Q: The target is a DUF3283 family protein from Vibrio ostreicida: MSINLSRLAANEKNKIELDKRASFLVWKLREAKTGPDEIEQQAAKINDDGERTLFLESVAKYKRVMGVA

The starting nanobody, numbered sequentially along its chain, is: QVQLVESGGGSVQAGGSLRLSCAASGKLSSGYMLGWFRQAPGKEREGVAALFVKDGSTYYADSVKGRFTVSLDNAKNTVYLQMNSLKPEDTALYYCAAMKILRDSSGREYAESYWGQGTQVTVSA

The two are predicted to dock like this:
Amino acid sequence: MSINLSRLAANEKNKIELDKRASFLVWKLREAKTGPDEIEQQAAKINDDGERTLFLESVAKYKRVMGVA
Amino acid sequence: QVQLVESGGGSVQAGGSLRLSCAASGKLSSGYMLGWFRQAPGKEREGVAALFVKDGSTYYADSVKGRFTVSLDNAKNTVYLQMNSLKPEDTALYYCAAMKILRDSSGREYAESYWGQGTQVTVSA
């Protein structure tokens, strides 16, 4: 088993990127009318199951932090 | 506390360009997410673009991708929205906004946001 440092850095960058996308999505929901399907539409663009789960977890976090139902 | 003042709105023909500015009274530190929102007559307000101060990353609504660019000039404490290839559908009151996530004394996270008064953009056919 070998560790690819390039791959580890890319995985961390992807997690940060997904968190930012979730933050902006929830901000849009808070301040503007966005249908419930936009969360599912954005999640569907994420092919990796693990990344999609992280994105949805971040959405739930920002809903709580920003006071969105 | 941050006060935001937009400028640069106006009238332009379809296909034209405008650059909106948003001057901030306080320092836009790395904890801020900056955004542009718009509201057209008879429509709900929508998010247009965001910029994260920490690393400069940007995000856009699908309707404006490739045409609009958000940027930050840290030295001038000013956020810009460059709007190219404007369409009549871009006609709206445009708002600059900032949001920061804070933590209270019990460790609970919450959001504070600040808004400008808006600047009108009108795109004629």
């Amino acid at each position: 088993m070998s560790i690819n440092l390039s791959r580890l850095a890319a995985n961390e960058k992807n997690k940060i990127e997904l968190d930012k996308r979730a933050s902006f999505l929830v901000w849009k929901l808070r301040e503007a009318k966005t249908g419930p399907d936009e969360i599912e539409q954005q999640a569907a663009k994420i092919n990796d199951d693990g990344e999609r789960t992280l994105f949805l977890e971040s959405v739930a976090k920002y809903k709580r932090v920003m006071g969105v139902a | 506390q941050v006060q935001l003042v937009e400028s640069g709105g106006g009238s332009v023909q379809a296909g034209g360009s405008l650059r909106l500015s948003c001057a901030a009274s306080g320092k836009l530190s790395s904890g801020y997410m900056l955004g542009w929102f718009r509201q057209a007559p008879g429509k709900e307000r929508e998010g247009v673009a965001a910029l994260f101060v920490k690393d400069g990353s940007t995000y856009y609504a699908d309707s404006v991708k490739g045409r609009f660019t958000v940027s930050l000039d840290n030295a001038k404490n000013t956020v810009y929205l460059q709007m190219n290839s404007l369409k009549p559908e871009d006609t709206a009151l445009y708002y600059c906004a900032a949001m920061k996530i804070l933590r209270d004394s019990s460790g609970r996270e919450y959001a504070e946001s600040y808004w400008g008064q808006g600047t009108q953009v009108t795109v004629s056919a």

A: Every structure and binding effect described here is a computational prediction, not a measurement.

Q: The binder's Ile101 rests against the target's Tyr62 and Val65. Does I101L compromise predicted binding?

A: No, it roughly matches the start, which remains the working design. Leucine only grazes both residues, suggesting that snug packing here is not essential.

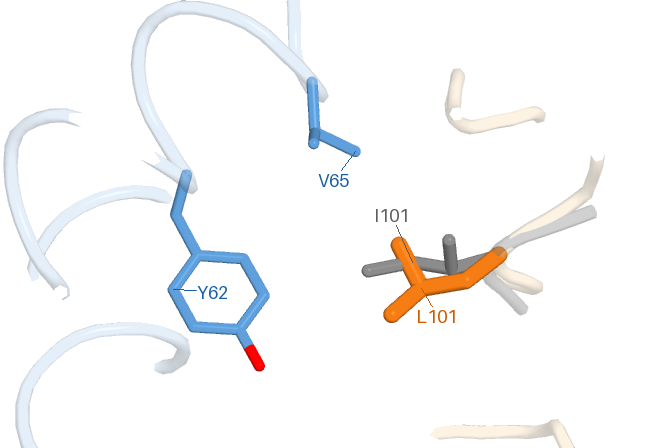
I101L beside target Tyr62 and Val65, with the old side chain gray, the new one orange and target residues blue. Throughout, dashed lines are the polar contacts of just the one model drawn; the description keeps to bonds found in a majority of the models.

Q: The binder's Ser113 brushes target Arg30 and Glu31. Does S113T make this a weaker binder?

A: No, a stronger one in the prediction, and it becomes the working design. Threonine packs against and hydrogen-bonds to target Trp27 and Glu31. Target Arg30 gains a hydrogen bond from the binder's Ala111 backbone while losing packing with binder Met99. The added methyl probably supplies contact and helps orient the hydroxyl.

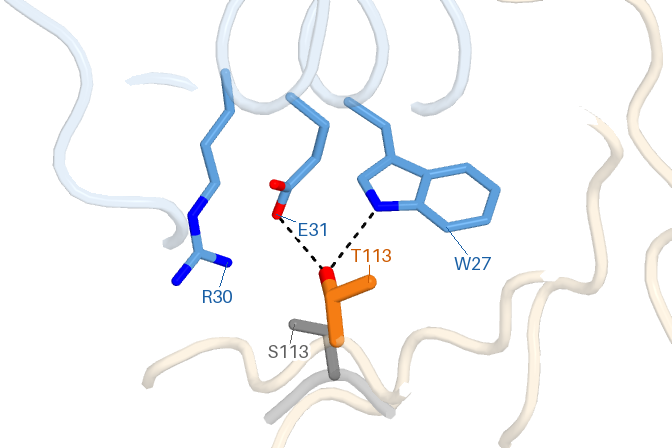
S113T with target Trp27, Arg30 and Glu31.

Q: The binder's Phe52 lies against target Lys20 and Ser23, and its Met99 against target Trp27. Would F52N with M99I be a step backward?

A: Yes, predicted binding worsens greatly. Asn52 hardly reaches Lys20, while Ile99 keeps Trp27 and adds target Met66. Losing the aromatic ring may be responsible, though this mutant cannot separate the substitutions.

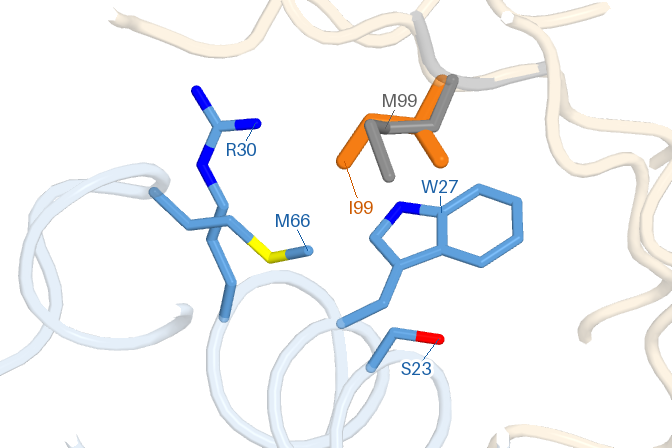
M99I with target Ser23, Trp27, Arg30 and Met66.

Q: The binder's Tyr59 hydrogen-bonds to target Glu17 and touches Lys20, Arg21 and Phe24; its Thr113 bonds to target Trp27 and Glu31. Is Y59K with T113L better, worse or the same as the working design?

A: Worse, as modelled. Lys59 keeps the packing and forms a salt bridge with Glu17. Leu113 touches target Trp27 and Arg30, but its side chain cannot hydrogen-bond, a plausible source of the loss.

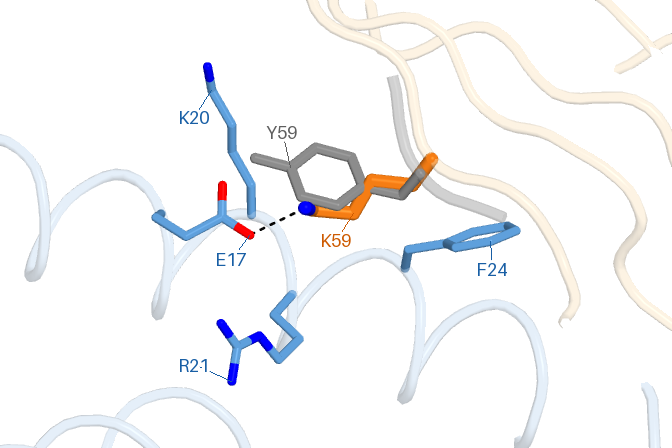
Y59K with target Glu17, Lys20, Arg21 and Phe24.

Q: F52V with M99F replaces the binder's ring on target Lys20 and Ser23 and its methionine on target Trp27. Is predicted binding up, down or flat?

A: Far down. The mutant has no reliable placement on the target, so contacts cannot explain the drop.

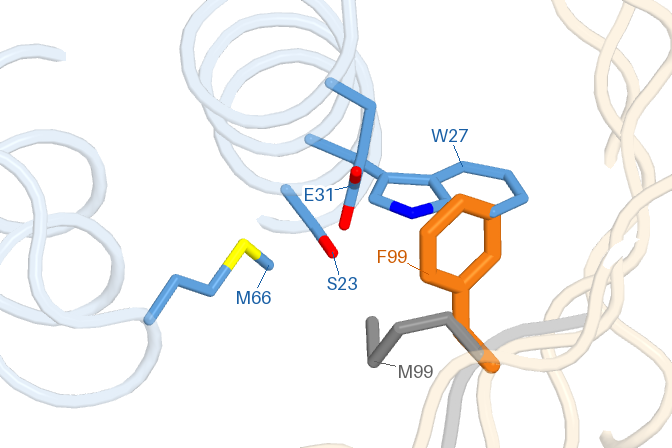
M99F overlaid on the earlier design's pose, with target Ser23, Trp27, Glu31 and Met66.

Q: The binder's Ala111 touches target Met66, and its backbone hydrogen-bonds to target Arg30 and Val65. How does A111K rate?

A: Very harmful, the prediction says. Lysine packs against Met66 and Arg30, putting two positive charges close together. Both backbone bonds disappear, as do binder Thr113's hydrogen bonds. Bulk and repulsion probably displace this stretch of CDR3.

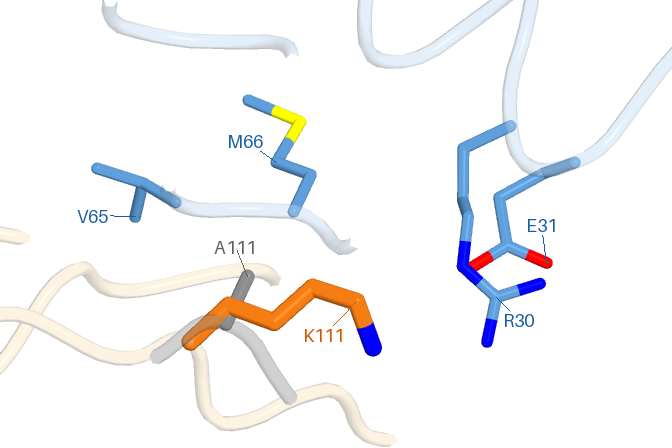
A111K with target Arg30, Glu31, Val65 and Met66.

Q: The binder's Ser57 hydrogen-bonds to target Lys20, and its Ala98 skims target Trp27. Does S57F with A98P compromise predicted binding?

A: Yes, severely. Phe57 lies against target Glu17 and Lys20, and binder Tyr59 loses its hold on both. Pro98 still only skims Trp27. The new ring may crowd Tyr59, or proline may strain the base of CDR3.

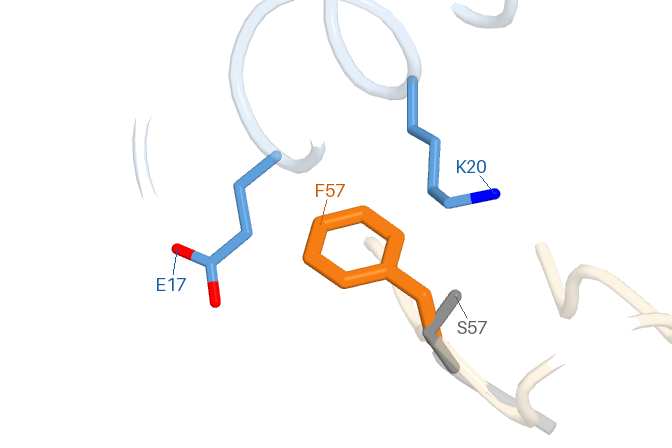
S57F with target Glu17 and Lys20.

Q: The binder's Lys54 has no lasting target contact, and its Met99 sits against target Trp27. Does K54D with M99N make a weaker binder?

A: No, it is predicted to be stronger, and both substitutions join S113T in the working design. Asp54 forms a salt bridge with target Lys20 and Asn99 keeps the Trp27 contact, although binder Ser57 and Tyr59 lose their hydrogen bonds. Swapping positive for negative charge near Lys20 plausibly helps, but neither substitution is tested alone.

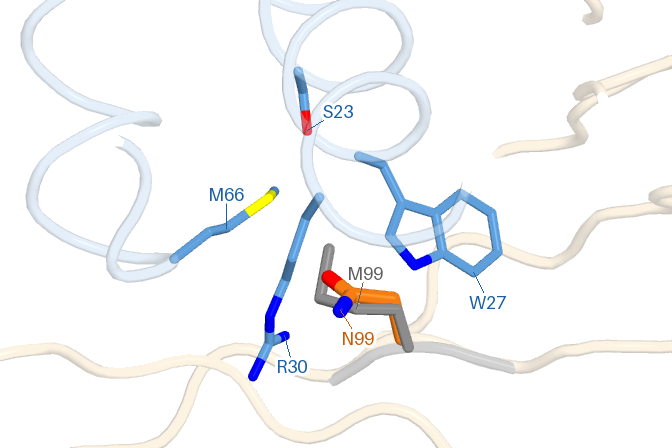
M99N with target Ser23, Trp27, Arg30 and Met66.

Q: The binder's Thr113 still bonds to target Trp27 and Glu31. Would T113L alone be a step backward?

A: Yes, computed binding worsens. Leucine packs only against target Arg30, and binder Arg45 loses its hydrogen bonds to the target backbone at Glu31 and Lys33. A larger, greasy side chain apparently cannot stand in for threonine's hydroxyl.

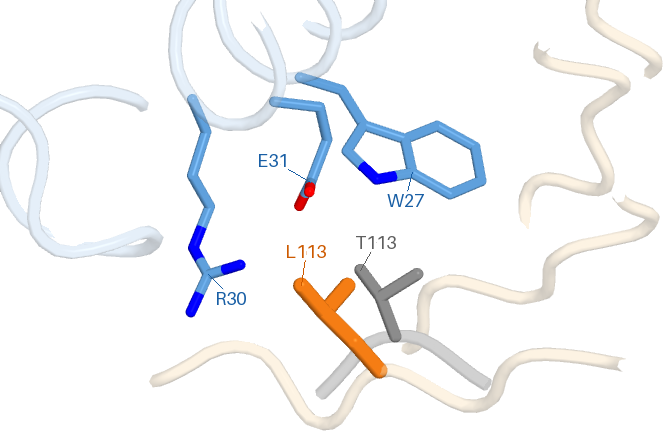
T113L with target Trp27, Arg30 and Glu31.

Q: The binder's Asp55 forms a salt bridge with target Lys20, and its Tyr59 covers target Lys20, Arg21 and Phe24. Is D55S with Y59K better, worse or the same?

A: Much worse in the prediction, with no trustworthy bound arrangement to inspect. Removing an acid and adding a base beside two positive target residues may be unfavorable, but that is inference from chemistry alone.

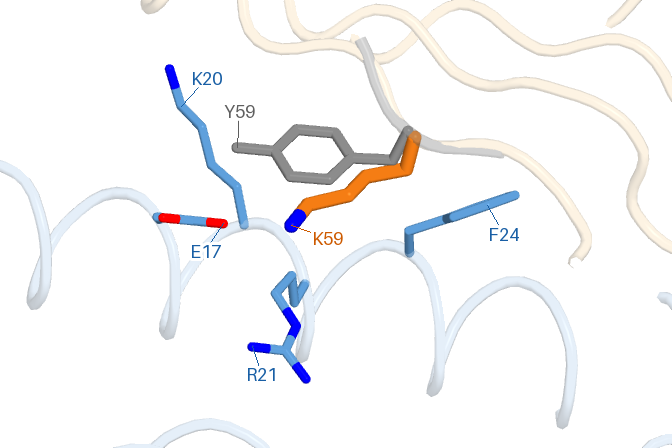
Y59K overlaid on the earlier design's pose, with target Glu17, Lys20, Arg21 and Phe24.

Q: F52N alone removes the binder's ring from target Lys20 and Ser23. Is binding up, down or flat?

A: Predicted to be far down, and where the mutant sits is uncertain. This substitution is damaging by itself, perhaps because a small polar amide cannot replace the ring's broad surface.

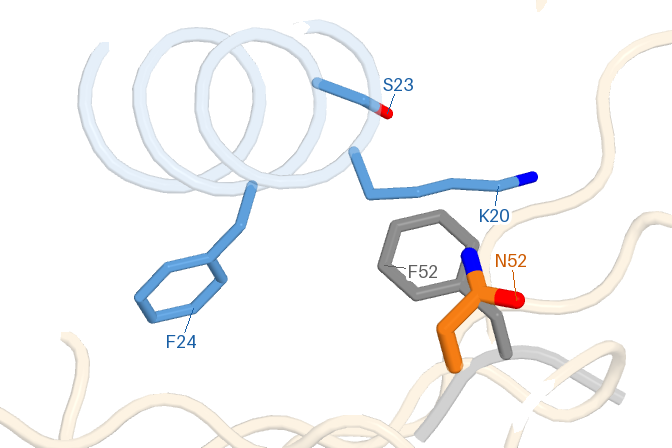
F52N with target Lys20, Ser23 and Phe24.

Q: How does F52V rate, replacing that same ring on target Lys20 and Ser23 with a smaller hydrophobic group?

A: Very harmful, as computed. Valine keeps Lys20 but loses Ser23, and binder Ala111 loses its backbone bond to target Arg30. Hydrophobicity alone seems insufficient without phenylalanine's reach and flat shape.

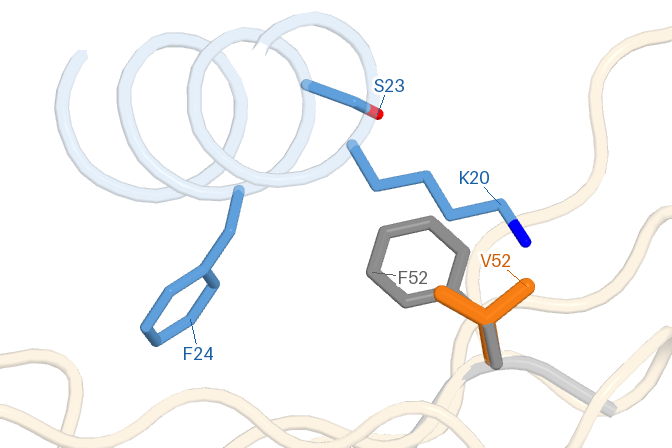
F52V with target Lys20, Ser23 and Phe24.

Q: F52Y adds a hydroxyl to that ring, while A111N replaces the binder alanine contacting target Arg30, Val65 and Met66. Does the pair compromise predicted binding?

A: Yes, greatly. Tyr52 hydrogen-bonds to the target backbone at Lys20 and Phe24 but gives up packing on target Ser23. Asn111 keeps Met66 and loses both backbone bonds, as lysine does there. Either substitution could be responsible, and the new hydrogen bonds do not compensate.

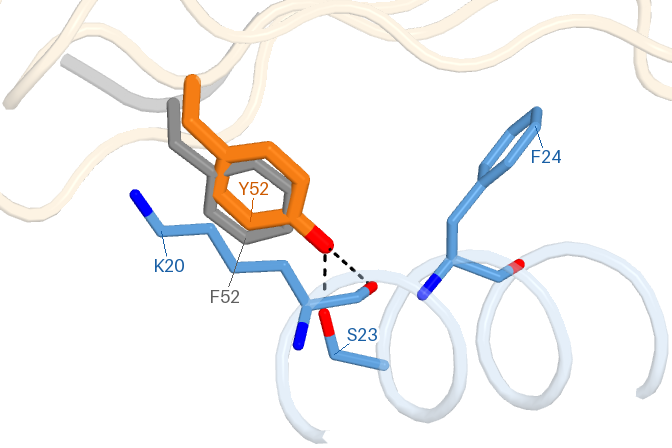
F52Y with target Lys20, Ser23 and Phe24.

Q: The binder's Asn99 touches target Trp27, and its Phe52 target Lys20 and Ser23. Does F52V with N99M make a weaker binder?

A: Yes, much weaker, as modelled. Met99 touches target Trp27 and Met66, while Val52 reaches only Lys20. The binder also loses Asp54's salt bridge and Ala111's bond to target Val65. Restoring methionine evidently does not rescue the missing ring.

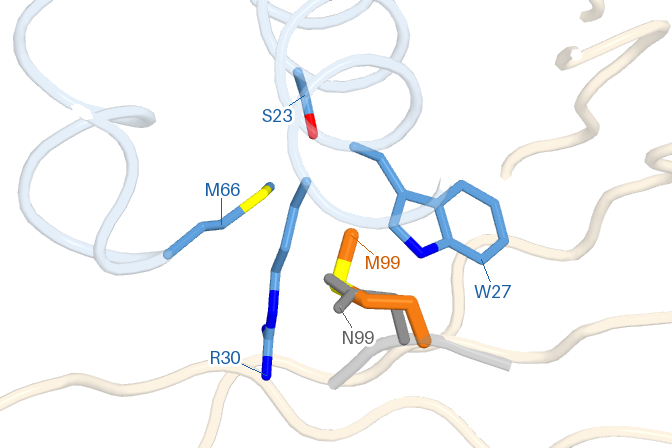
N99M with target Ser23, Trp27, Arg30 and Met66.

Q: The binder's Gly35 scarcely meets target Trp27, and its Ala50 rests on target Phe24. Would G35S with A50T be a step backward?

A: Yes, a large one in predicted binding. Ser35 packs against Trp27 and Thr50 against Phe24. Binder Phe52 shifts from target Ser23 to Phe24, and binder Asp62 loses its salt bridge with target Lys45. The added bulk may unseat a closely fitting surface.

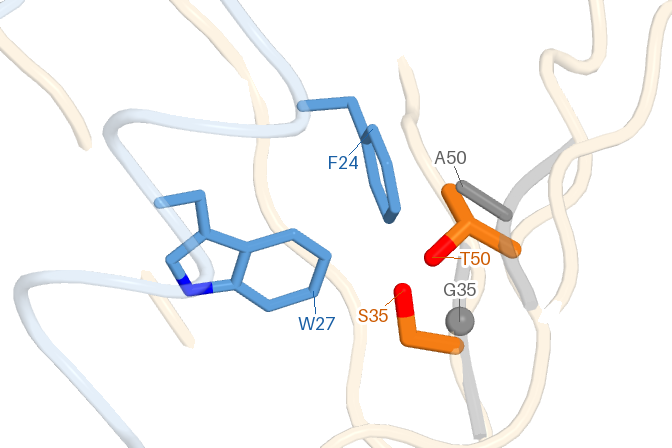
A50T and G35S with target Phe24 and Trp27.

Q: The binder's Ala97 also lies against target Trp27. Is A97T better, worse or the same?

A: Predicted worse. Threonine retains that contact, but binder Ala111 loses its backbone bond to target Arg30. A polar group or branching close to the backbone may fit poorly here, though the contacts do not settle it.

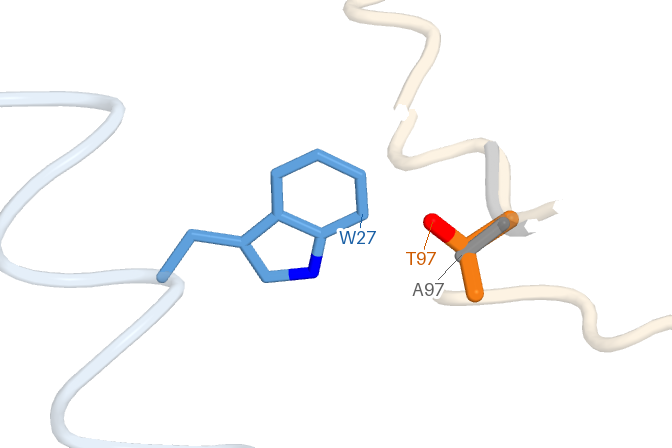
A97T with target Trp27.

Q: A97L replaces that alanine on target Trp27, and E112Q a binder glutamate grazing target Arg30. Is predicted binding up, down or flat?

A: About flat, so the working design stays. Leu97 touches target Trp27 and Glu31, while Gln112 makes no consistent contact. Binder Trp115 gains a hydrogen bond to Glu31, but binder Glu44 and Arg45 lose contacts with target Lys33. Gains and losses may cancel.

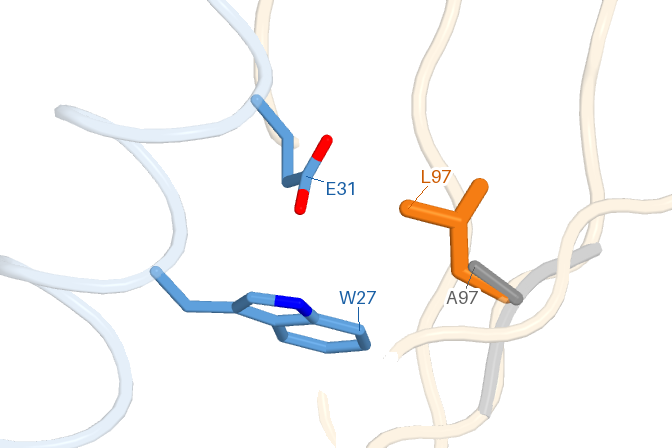
A97L with target Trp27 and Glu31.

Q: Which design is best overall?

A: The one carrying S113T, K54D and M99N, predicted to bind far better than the start: QVQLVESGGGSVQAGGSLRLSCAASGKLSSGYMLGWFRQAPGKEREGVAALFVDDGSTYYADSVKGRFTVSLDNAKNTVYLQMNSLKPEDTALYYCAANKILRDSSGREYAETYWGQGTQVTVSA

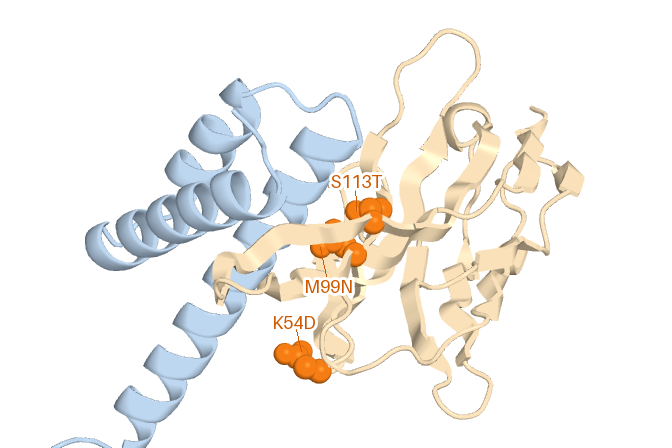
The final complex, with the target pale blue, the binder pale orange and side chains that differ from the start as orange spheres.

Q: What does this target want from a binder?

A: Around target Lys20, the predictions favor phenylalanine at binder position 52 and acids at 54 and 55, with binder Tyr59 covering target Arg21 and Phe24. At target Trp27 and Glu31, they favor threonine at binder position 113, which both packs and hydrogen-bonds. Alanine at binder position 111 appears to let the backbone reach target Arg30 and Val65. The binder's Asn99 sits acceptably against Trp27, and leucine is tolerated at 101 and, alongside E112Q, at 97.

The predictions disfavor shrinking binder residue 52, enlarging 111, leucine at 113 and threonine at 97. On evidence from paired substitutions only, they also caution against lysine at 59, extra bulk at 35 and 50, and phenylalanine at 57 with proline at 98.